User: The target is an HPt domain-containing protein from Gammaproteobacteria.

Target sequence: MNEPVLDLVVFDEISNLMEGALSEFIDTYLENSPKLLKNIDQSLSQGDLSGVFHSAHQLKGGSGSIGAMQVFQLAKKIEALSRAGSAEGIDRQVSELQLAFDRVAAELRTYQ

Starting binder: DEASEIAYFMLLYVLKFYVTKAEKYIARGDDREAPRIIRKLKKIYKRMKYDGDGVDVDDEDREEIREVLRFLRAVSR

Predicted starting complex, target first:
């Protein structure tokens, strides 16, 4: 995996944009992302690829905005697979996604 | 390019964050914080519009942008 856990160029940009709201923005991401991960997992187990797509799309957007590039790239892969109607391979990506989120969550907390 | 797309979608996600925050303050009747947040929303929306030339947006993102715009029109009356 060539992506950083947290892309500091992107993170610095969002930090400057959010100013005094940065800690709340981080809290929002850390609160929403576990719900999206749970929804992806549940939708996949039900064969609901539309649910997988929508939750992966939301996670991709949030992750890109804060610089969580490992999560971003994995969510992007899941989004593409689900859009193509292919359930095969998504479960492997979901497993890696949880690990990537745990890593970036720990790093983000150091900036609050 | 990819950097331009990331910056554009960063602004969209920030807009969604502030729409939610504005809605909470409006619901509470906070006449001080809601206008401040709405003013910030308008600045960010303008920046996204100018920076977004040539960025490919899919239907899902386009609908999210429409929702932000609908909110801004409603609060500007």
């Amino acid at each position: 995996m060539n992506e950083p856990v947290l892309d500091l160029v992107v993170f610095d940009e969002i930090s400057n944009l959010m100013e005094g709201a940065l800690s709340e923005f981080i809290d929002t991401y850390l609160e929403n992302s576990p719900k999206l991960l749970k929804n992806i997992d549940q939708s996949l187990s039900q064969g609901d690829l539309s649910g997988v797509f929508h939750s992966a799309h939301q996670l991709k957007g949030g992750s890109g905005s804060i610089g969580a590039m490992q999560v971003f790239q994995l969510a992007k892969k899941i989004e593409a697979l689900s859009r193509a109607g292919s359930a095969e391979g998504i479960d492997r990506q979901v497993s890696e996604l949880q690990l990537a989120f745990d890593r970036v969550a720990a790093e983000l907390r150091t900036y609050q | 390019d990819e950097a331009s797309e990331i910056a554009y979608f960063m602004l969209l996600y920030v807009l969604k964050f502030y729409v939610t925050k504005a809605e909470k303050y409006i619901a509470r009747g906070d006449d001080r914080e809601a206008p401040r947040i709405i003013r910030k929303l308008k600045k960010i929306y303008k920046r996204m519009k100018y920076d977004g030339d040539g960025v490919d947006v899919d239907d899902e993102d386009r609908e999210e942008i429409r929702e932000v715009l609908r909110f801004l029109r409603a609060v500007s009356r």

Model: All structures and effects on binding here are computed predictions, presumably reasonable but not measured.

User: What do the binder swaps F17K/K40I/D61Y do? F17 rests against target M18, E24, F25 and T28, K40 grazes target L17 and E19, and D61 hydrogen-bonds to target H57.

Model: The modelled interaction gets much weaker, and the binder cannot be placed reliably. Putting a charge on a largely hydrophobic patch is one plausible cause. The starting design remains the reference, the best design so far.

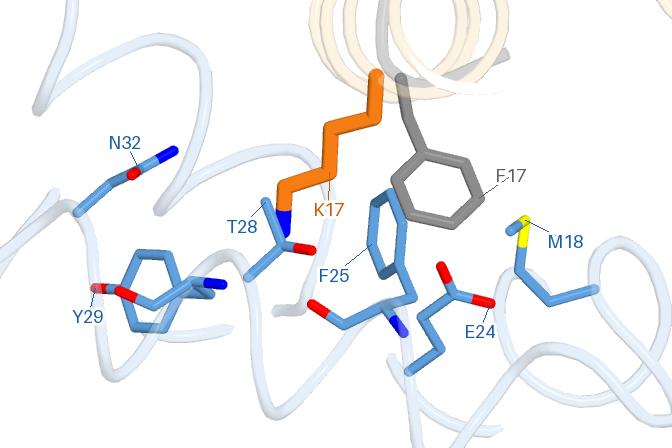
F17K overlaid on the reference pose near target M18, E24, F25 and T28, with the old side chain gray, the new one orange and target residues blue. Only one of the repeated predictions is pictured each time, with dashes for its possible hydrogen bonds; only those that persist from model to model count as bonds in the text.

User: What about M10L/D61Q? M10 lies against target E13, I14 and S65, and D61 bonds to target H57.

Model: This variant is expected to be a much weaker binder. L10 loses target E13, while Q61 touches target H57 without the hydrogen bond. Either loss could contribute.

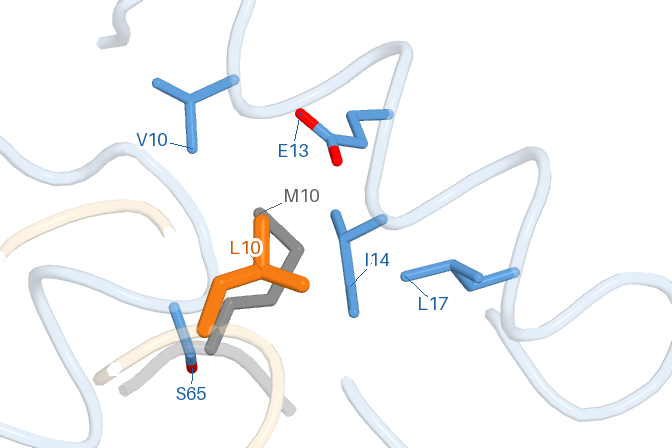
M10L beside target E13, I14 and S65.

User: And M10I/Y13E/K21L? Besides M10, this changes Y13, which covers target F25, G62 and S65, and K21, which forms a salt bridge with target E24.

Model: These swaps are expected to reduce affinity. I10 keeps only target S65, E13 gains target G61 but leaves F25, and L21 cannot form the bridge. Losing aromatic packing and a charge pair probably hurts.

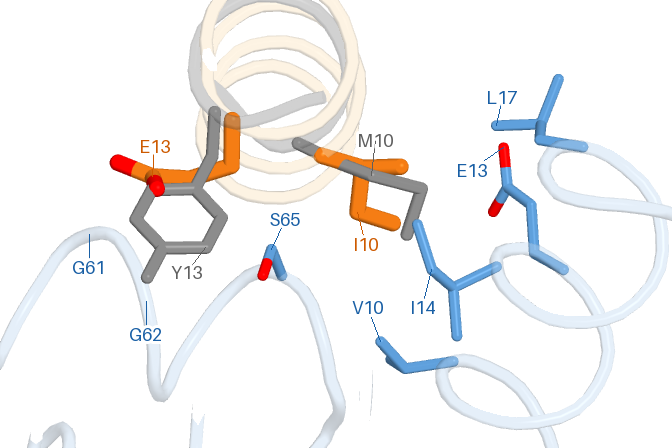
Y13E and M10I near target E13, I14, G61, G62 and S65.

User: How does M10I/E60Q fare? M10 meets target E13, I14 and S65, while E60 hydrogen-bonds to target H54 and touches H57.

Model: The modelled interaction gets stronger, and this variant becomes the reference. I10 retains target E13 and S65. Q60 keeps both histidines and adds a hydrogen bond to target Q58, perhaps because an amide can donate as well as accept. Binder I6 and F9 gain contacts, while V14, F17 and K21 lose some. Neither swap can take the credit alone.

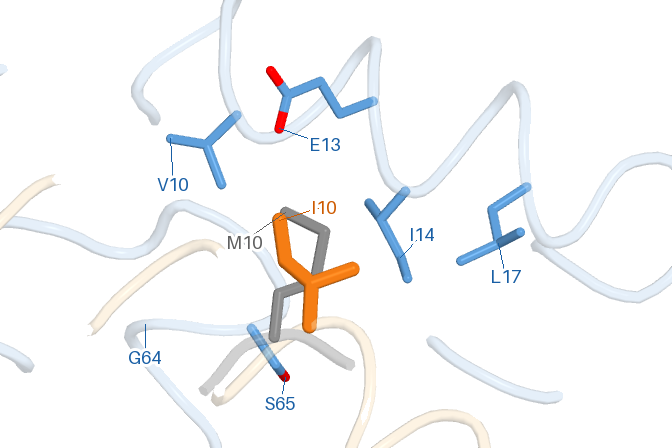
M10I beside target E13, I14 and S65.

User: From that reference, what does I6V/L11Y/Y13W do? I6 sits against target V10, M69 and F72, and L11 grazes target L17. Y13 covers target F25, G61, G62 and S65 and hydrogen-bonds to Q58.

Model: It is predicted to be very harmful. Y11 rests on target L17, but V6 loses target M69 and F72, and W13 loses target F25 and the bonds to Q58. Poorer packing along the binder's first helix may be responsible.

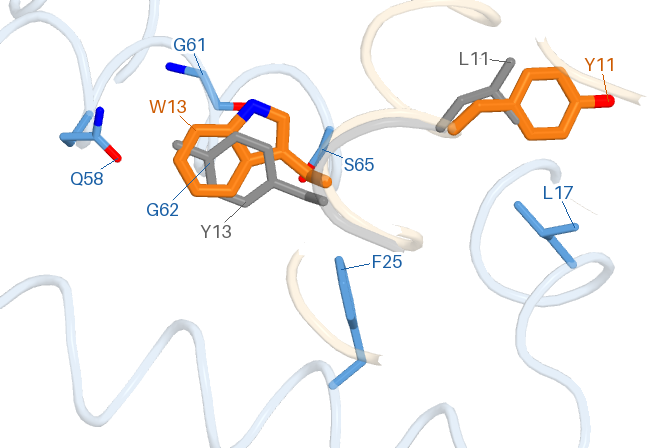
Y13W and L11Y near target L17, F25, Q58 and G62.

User: What about I6V/L15A/D58S? I6 occupies that same hydrophobic patch, L15 has no lasting target contact, and loop residue D58 leans on target H57.

Model: The variant is expected to be a weaker binder. V6 keeps its partners and S58 hydrogen-bonds to target H57, but binder F9, Y13 and Y18 lose contacts. The smaller side chains may shift how the helix sits.

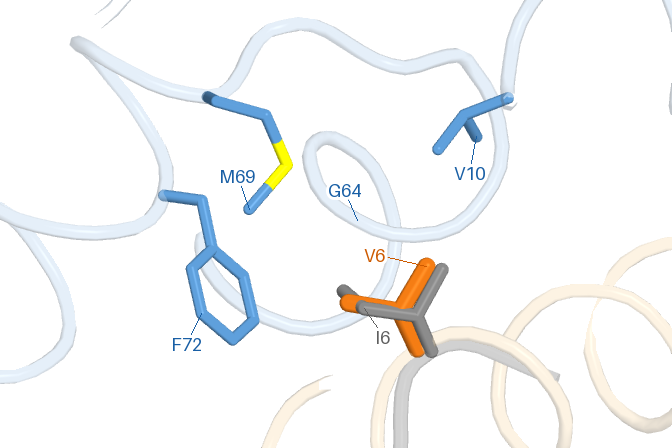
I6V beside target V10, M69 and F72.

User: And F9H/D58E/Q60N? F9 lies on target K60, G61, S65 and F72. D58 and Q60 touch target H57, and Q60 bonds to target H54 and Q58.

Model: The modelled interaction gets far weaker. H9 has no stable contact, E58 approaches the like charge of target E79, and N60 loses the hydrogen bonds. Lost packing, repulsion and shorter reach could all contribute.

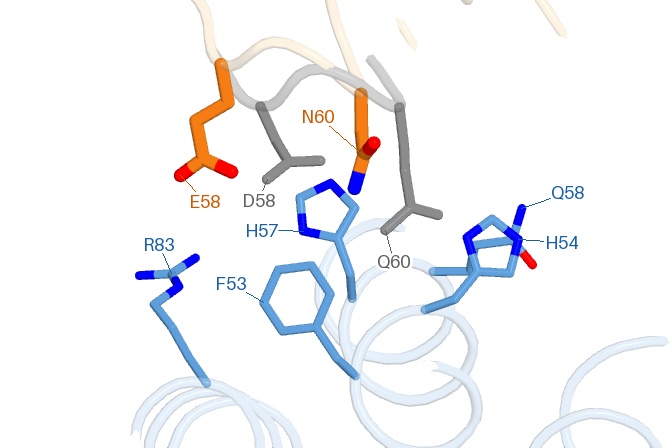
Q60N and D58E near target F53, H54, H57 and Q58.

User: What happens with K16P/D61N? K16 brushes target Q58, and D61 bonds to target H57.

Model: The pair is expected to reduce affinity sharply, and no reliable bound arrangement emerges. Proline lacks a backbone hydrogen-bond donor, so it may disrupt the binder's first helix.

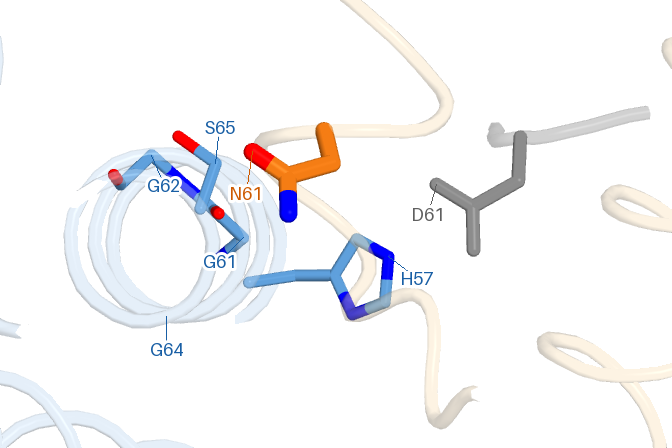
D61N overlaid on the reference pose near target H57 and G61.

User: How about Y13E/Q60E? Y13 covers the target surface around G61 and G62, and Q60 bonds to target H54. Both hydrogen-bond to target Q58.

Model: This is predicted to be harmful. E13 loses target F25 and Q58, and E60 touches target F53 and H57 without hydrogen bonds. Glycines leave a shallow surface that probably suits a flat ring better than a carboxylate.

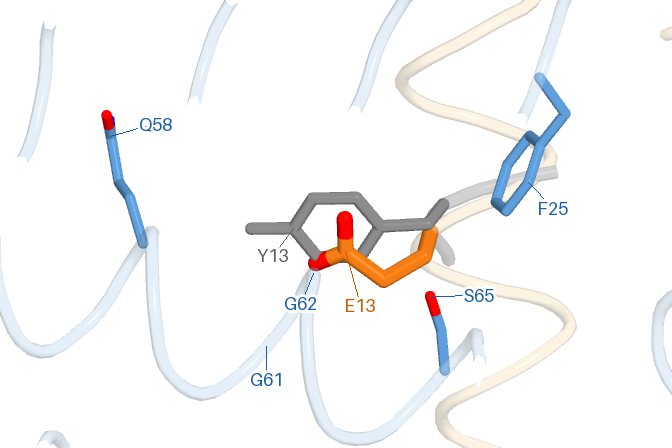
Y13E beside target F25, Q58, G61, G62 and S65.

User: And E5R/Y13W/Y18F? E5 forms a salt bridge with target K60, Y13 covers the glycine surface, and Y18 rests on target M18.

Model: A much weaker binder is expected. R5 loses the bridge, W13 misses target F25, and F18 adds target A21. Binder E2 and I6 leave target F72, suggesting that the charge reversal may loosen the start of the helix.

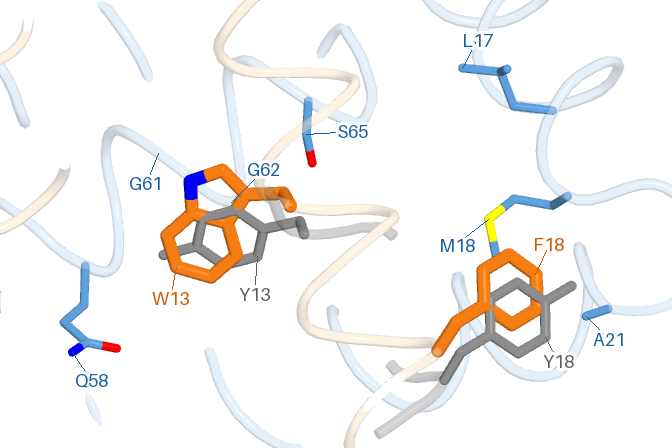
Y13W and Y18F near target M18, A21, Q58 and G62.

User: What does L11E/Y13I/D61E do? L11 skims target L17, Y13 spans target F25, Q58 and the glycines, and D61 bonds to target H57.

Model: The modelled interaction becomes much weaker. E11 has no lasting contact, I13 loses target Q58 and G62, and E61 loses the hydrogen bond. A branched, nonpolar side chain probably replaces neither tyrosine's flat face nor its hydroxyl.

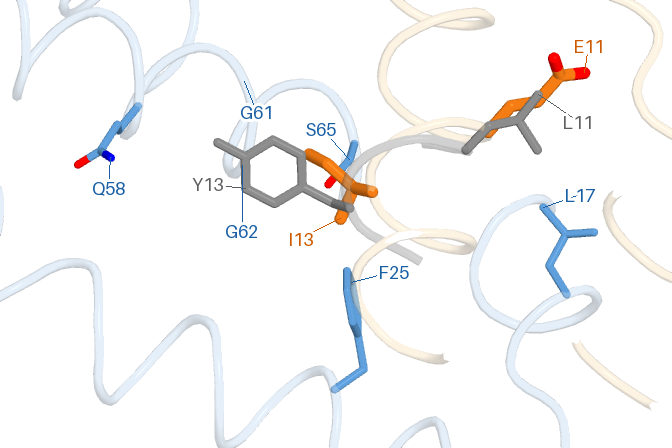
Y13I and L11E near target L17, F25, Q58 and G62.

User: What about Q60K/D61E? Q60 hydrogen-bonds to target H54 and Q58, and D61 to target H57.

Model: These swaps are predicted to be very harmful. Both new side chains merely graze the histidine patch, with the hydrogen bonds gone. This polar site seems to need a particular length and geometry.

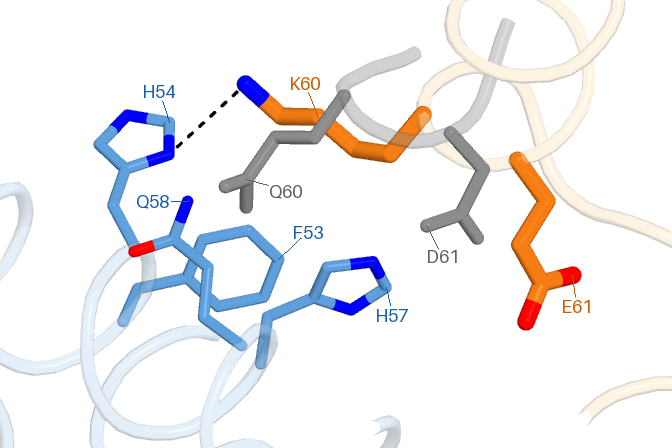
Q60K and D61E beside target H54, H57 and Q58.

User: And Y13L/K21N? Y13 lies over the target glycines, and K21 pairs with target E24.

Model: They are expected to reduce affinity greatly. The binder's placement is too uncertain to read contacts from, though removing a ring and a salt bridge together may leave the helix poorly anchored.

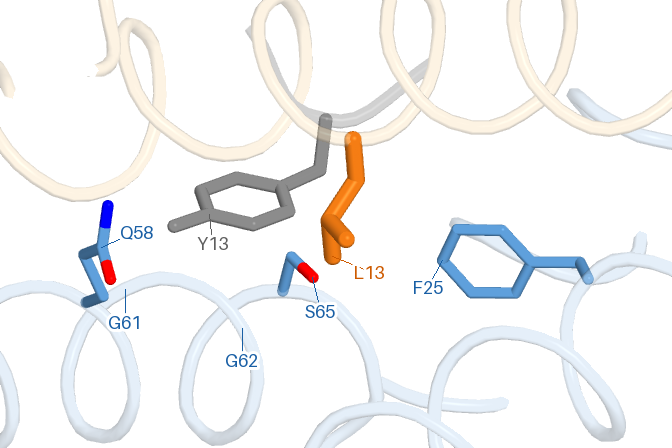
Y13L near target F25, Q58, G61, G62 and S65.

User: How does E5D/Y18F fare? E5 pairs with target K60, and Y18 touches target M18.

Model: The variant is expected to be a far weaker binder. F18 keeps target M18, but D5 loses the salt bridge and binder F9 leaves target K60, G61 and S65. Aspartate may be too short, although the missing tyrosine hydroxyl could also matter.

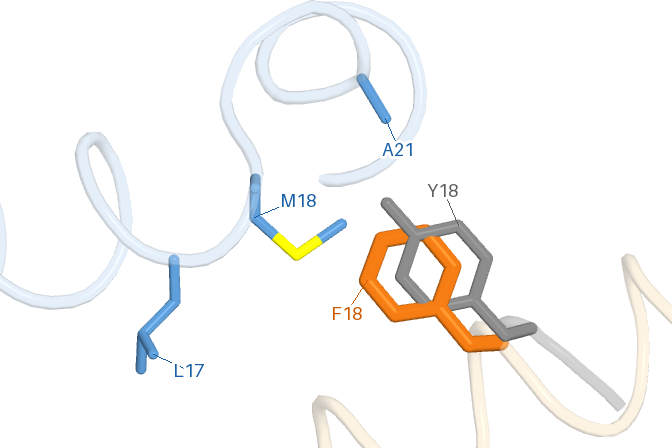
Y18F beside target L17, M18 and A21.

User: What about K21R/D61E? K21 bridges to target E24, and D61 bonds to target H57.

Model: The modelled interaction gets much weaker. Yet the salt bridge and hydrogen bond both survive. Binder Q60 slips off target H57, but the contacts do not explain so large a change.

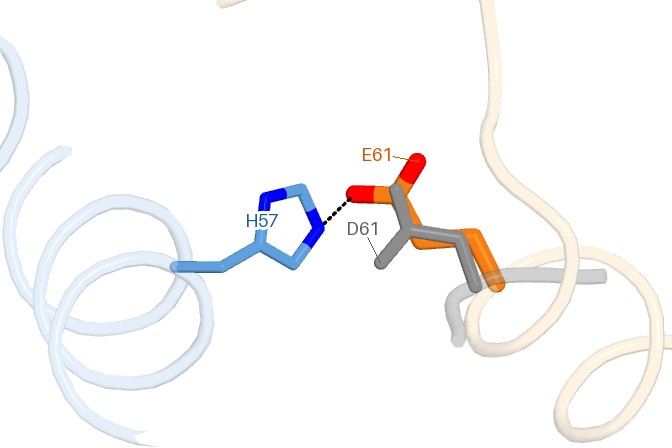
D61E beside target H57.

User: And I6T/K21Q? I6 nestles among target V10, M69 and F72, and K21 pairs with target E24.

Model: This is predicted to be strongly harmful. T6 disengages, Q21 trades the salt bridge for a hydrogen bond, and binder E2, E5 and F9 lose contacts. Threonine is probably too small and polar for that hydrophobic patch.

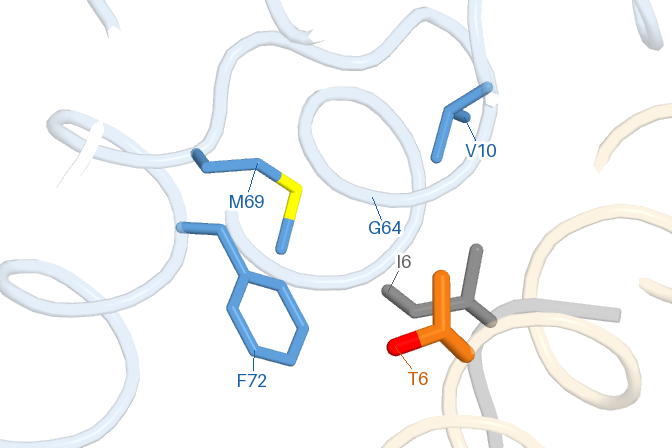
I6T near target V10, M69 and F72.

User: What happens with V14I/D61T? V14 touches target M18, and D61 bonds to target H57.

Model: The pair is expected to reduce affinity substantially. The new isoleucine reaches target I14, L17, M18 and F25, but T61 only brushes target H57, and binder E2, I6 and F9 lose contacts. The missing hydrogen bond, or extra bulk tilting the helix, may outweigh the added packing.

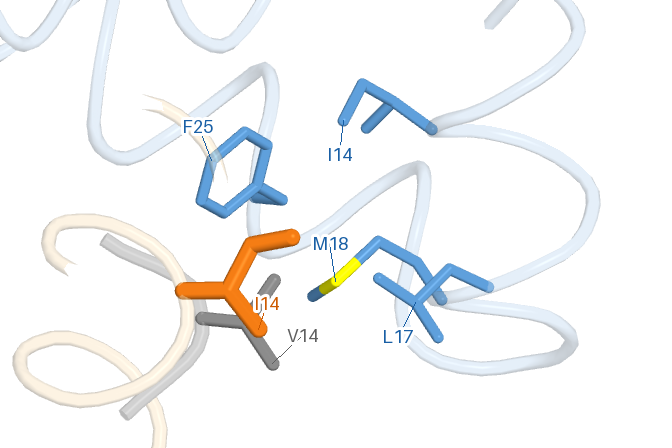
V14I beside target I14, L17, M18 and F25.

User: How about F9Y/I10L? F9 meets target K60, G61, S65 and F72, and I10 meets target E13 and S65.

Model: The modelled interaction weakens. Y9 loses target S65 and F72, L10 exchanges target S65 for I14, and binder Q60 no longer bonds to target Q58. The added hydroxyl or altered branching may disturb a close fit.

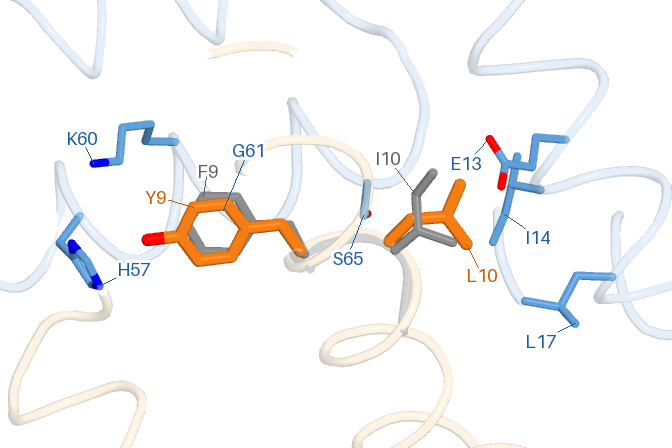
F9Y and I10L near target E13, I14, K60, G61 and S65.

User: And Y13W/K24R/I37T? Y13 covers target F25, G61, G62 and S65 and bonds to Q58. Neither K24 nor I37 has a lasting target contact.

Model: These swaps are expected to enhance affinity, making this variant the reference. W13 lacks tyrosine's hydrogen bonds but rests on all its partners. R24 forms a salt bridge with target E24, T37 stays out of contact, and binder V14 regains target F25.

The broad ring and added charge pair may both help. However, W13 also appears in variants predicted to be much weaker, where it misses target F25, so its own contribution is unresolved.

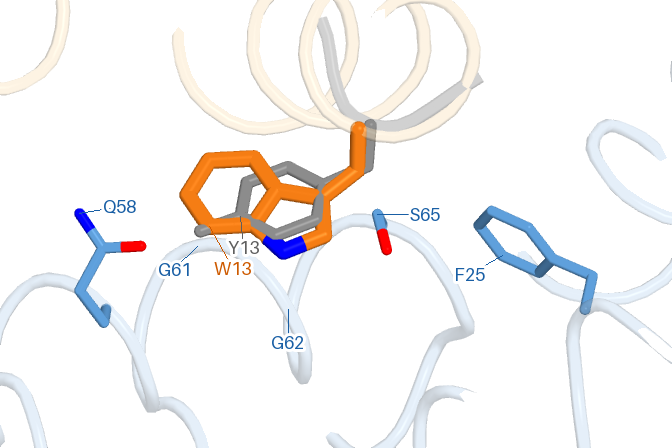
Y13W beside target F25, Q58, G61, G62 and S65.

User: Which design is best overall?

Model: The one carrying M10I/Y13W/K24R/I37T/E60Q, which is expected to be a much stronger binder than the start and has a confidently predicted interface.

Final binder: DEASEIAYFILLWVLKFYVTKAERYIARGDDREAPRTIRKLKKIYKRMKYDGDGVDVDDQDREEIREVLRFLRAVSR

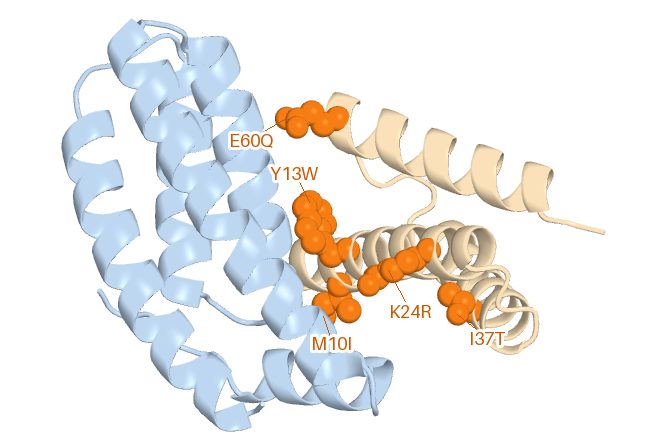
The final complex, with the target pale blue, the binder pale orange and side chains that differ from the start as orange spheres.

User: What does this target want from a binder?

Model: The predictions favor a helix with a hydrophobic face. Binder I6 fits target V10, M69 and F72, while F9 and tryptophan or tyrosine at 13 cover the surface around target G61. I10 meets target E13 and S65, and V14, F17 and Y18 gather around target M18.

Complementary charges flank that face, with binder E2 and E5 pairing with target K76 and K60, and binder K21 and R24 with target E24. On the third helix, glutamine at 60 and aspartate at 61 suit target H54, H57 and Q58.

Because the swaps come in groups, individual preferences are inferences. Still, the predictions favor avoiding charged or nonaromatic replacements at binder positions 13 and 17, smaller residues at 6, and proline within the first helix. Even conservative swaps at 5, 21 and 61 deserve caution, as every variant changing those positions is predicted to bind more weakly.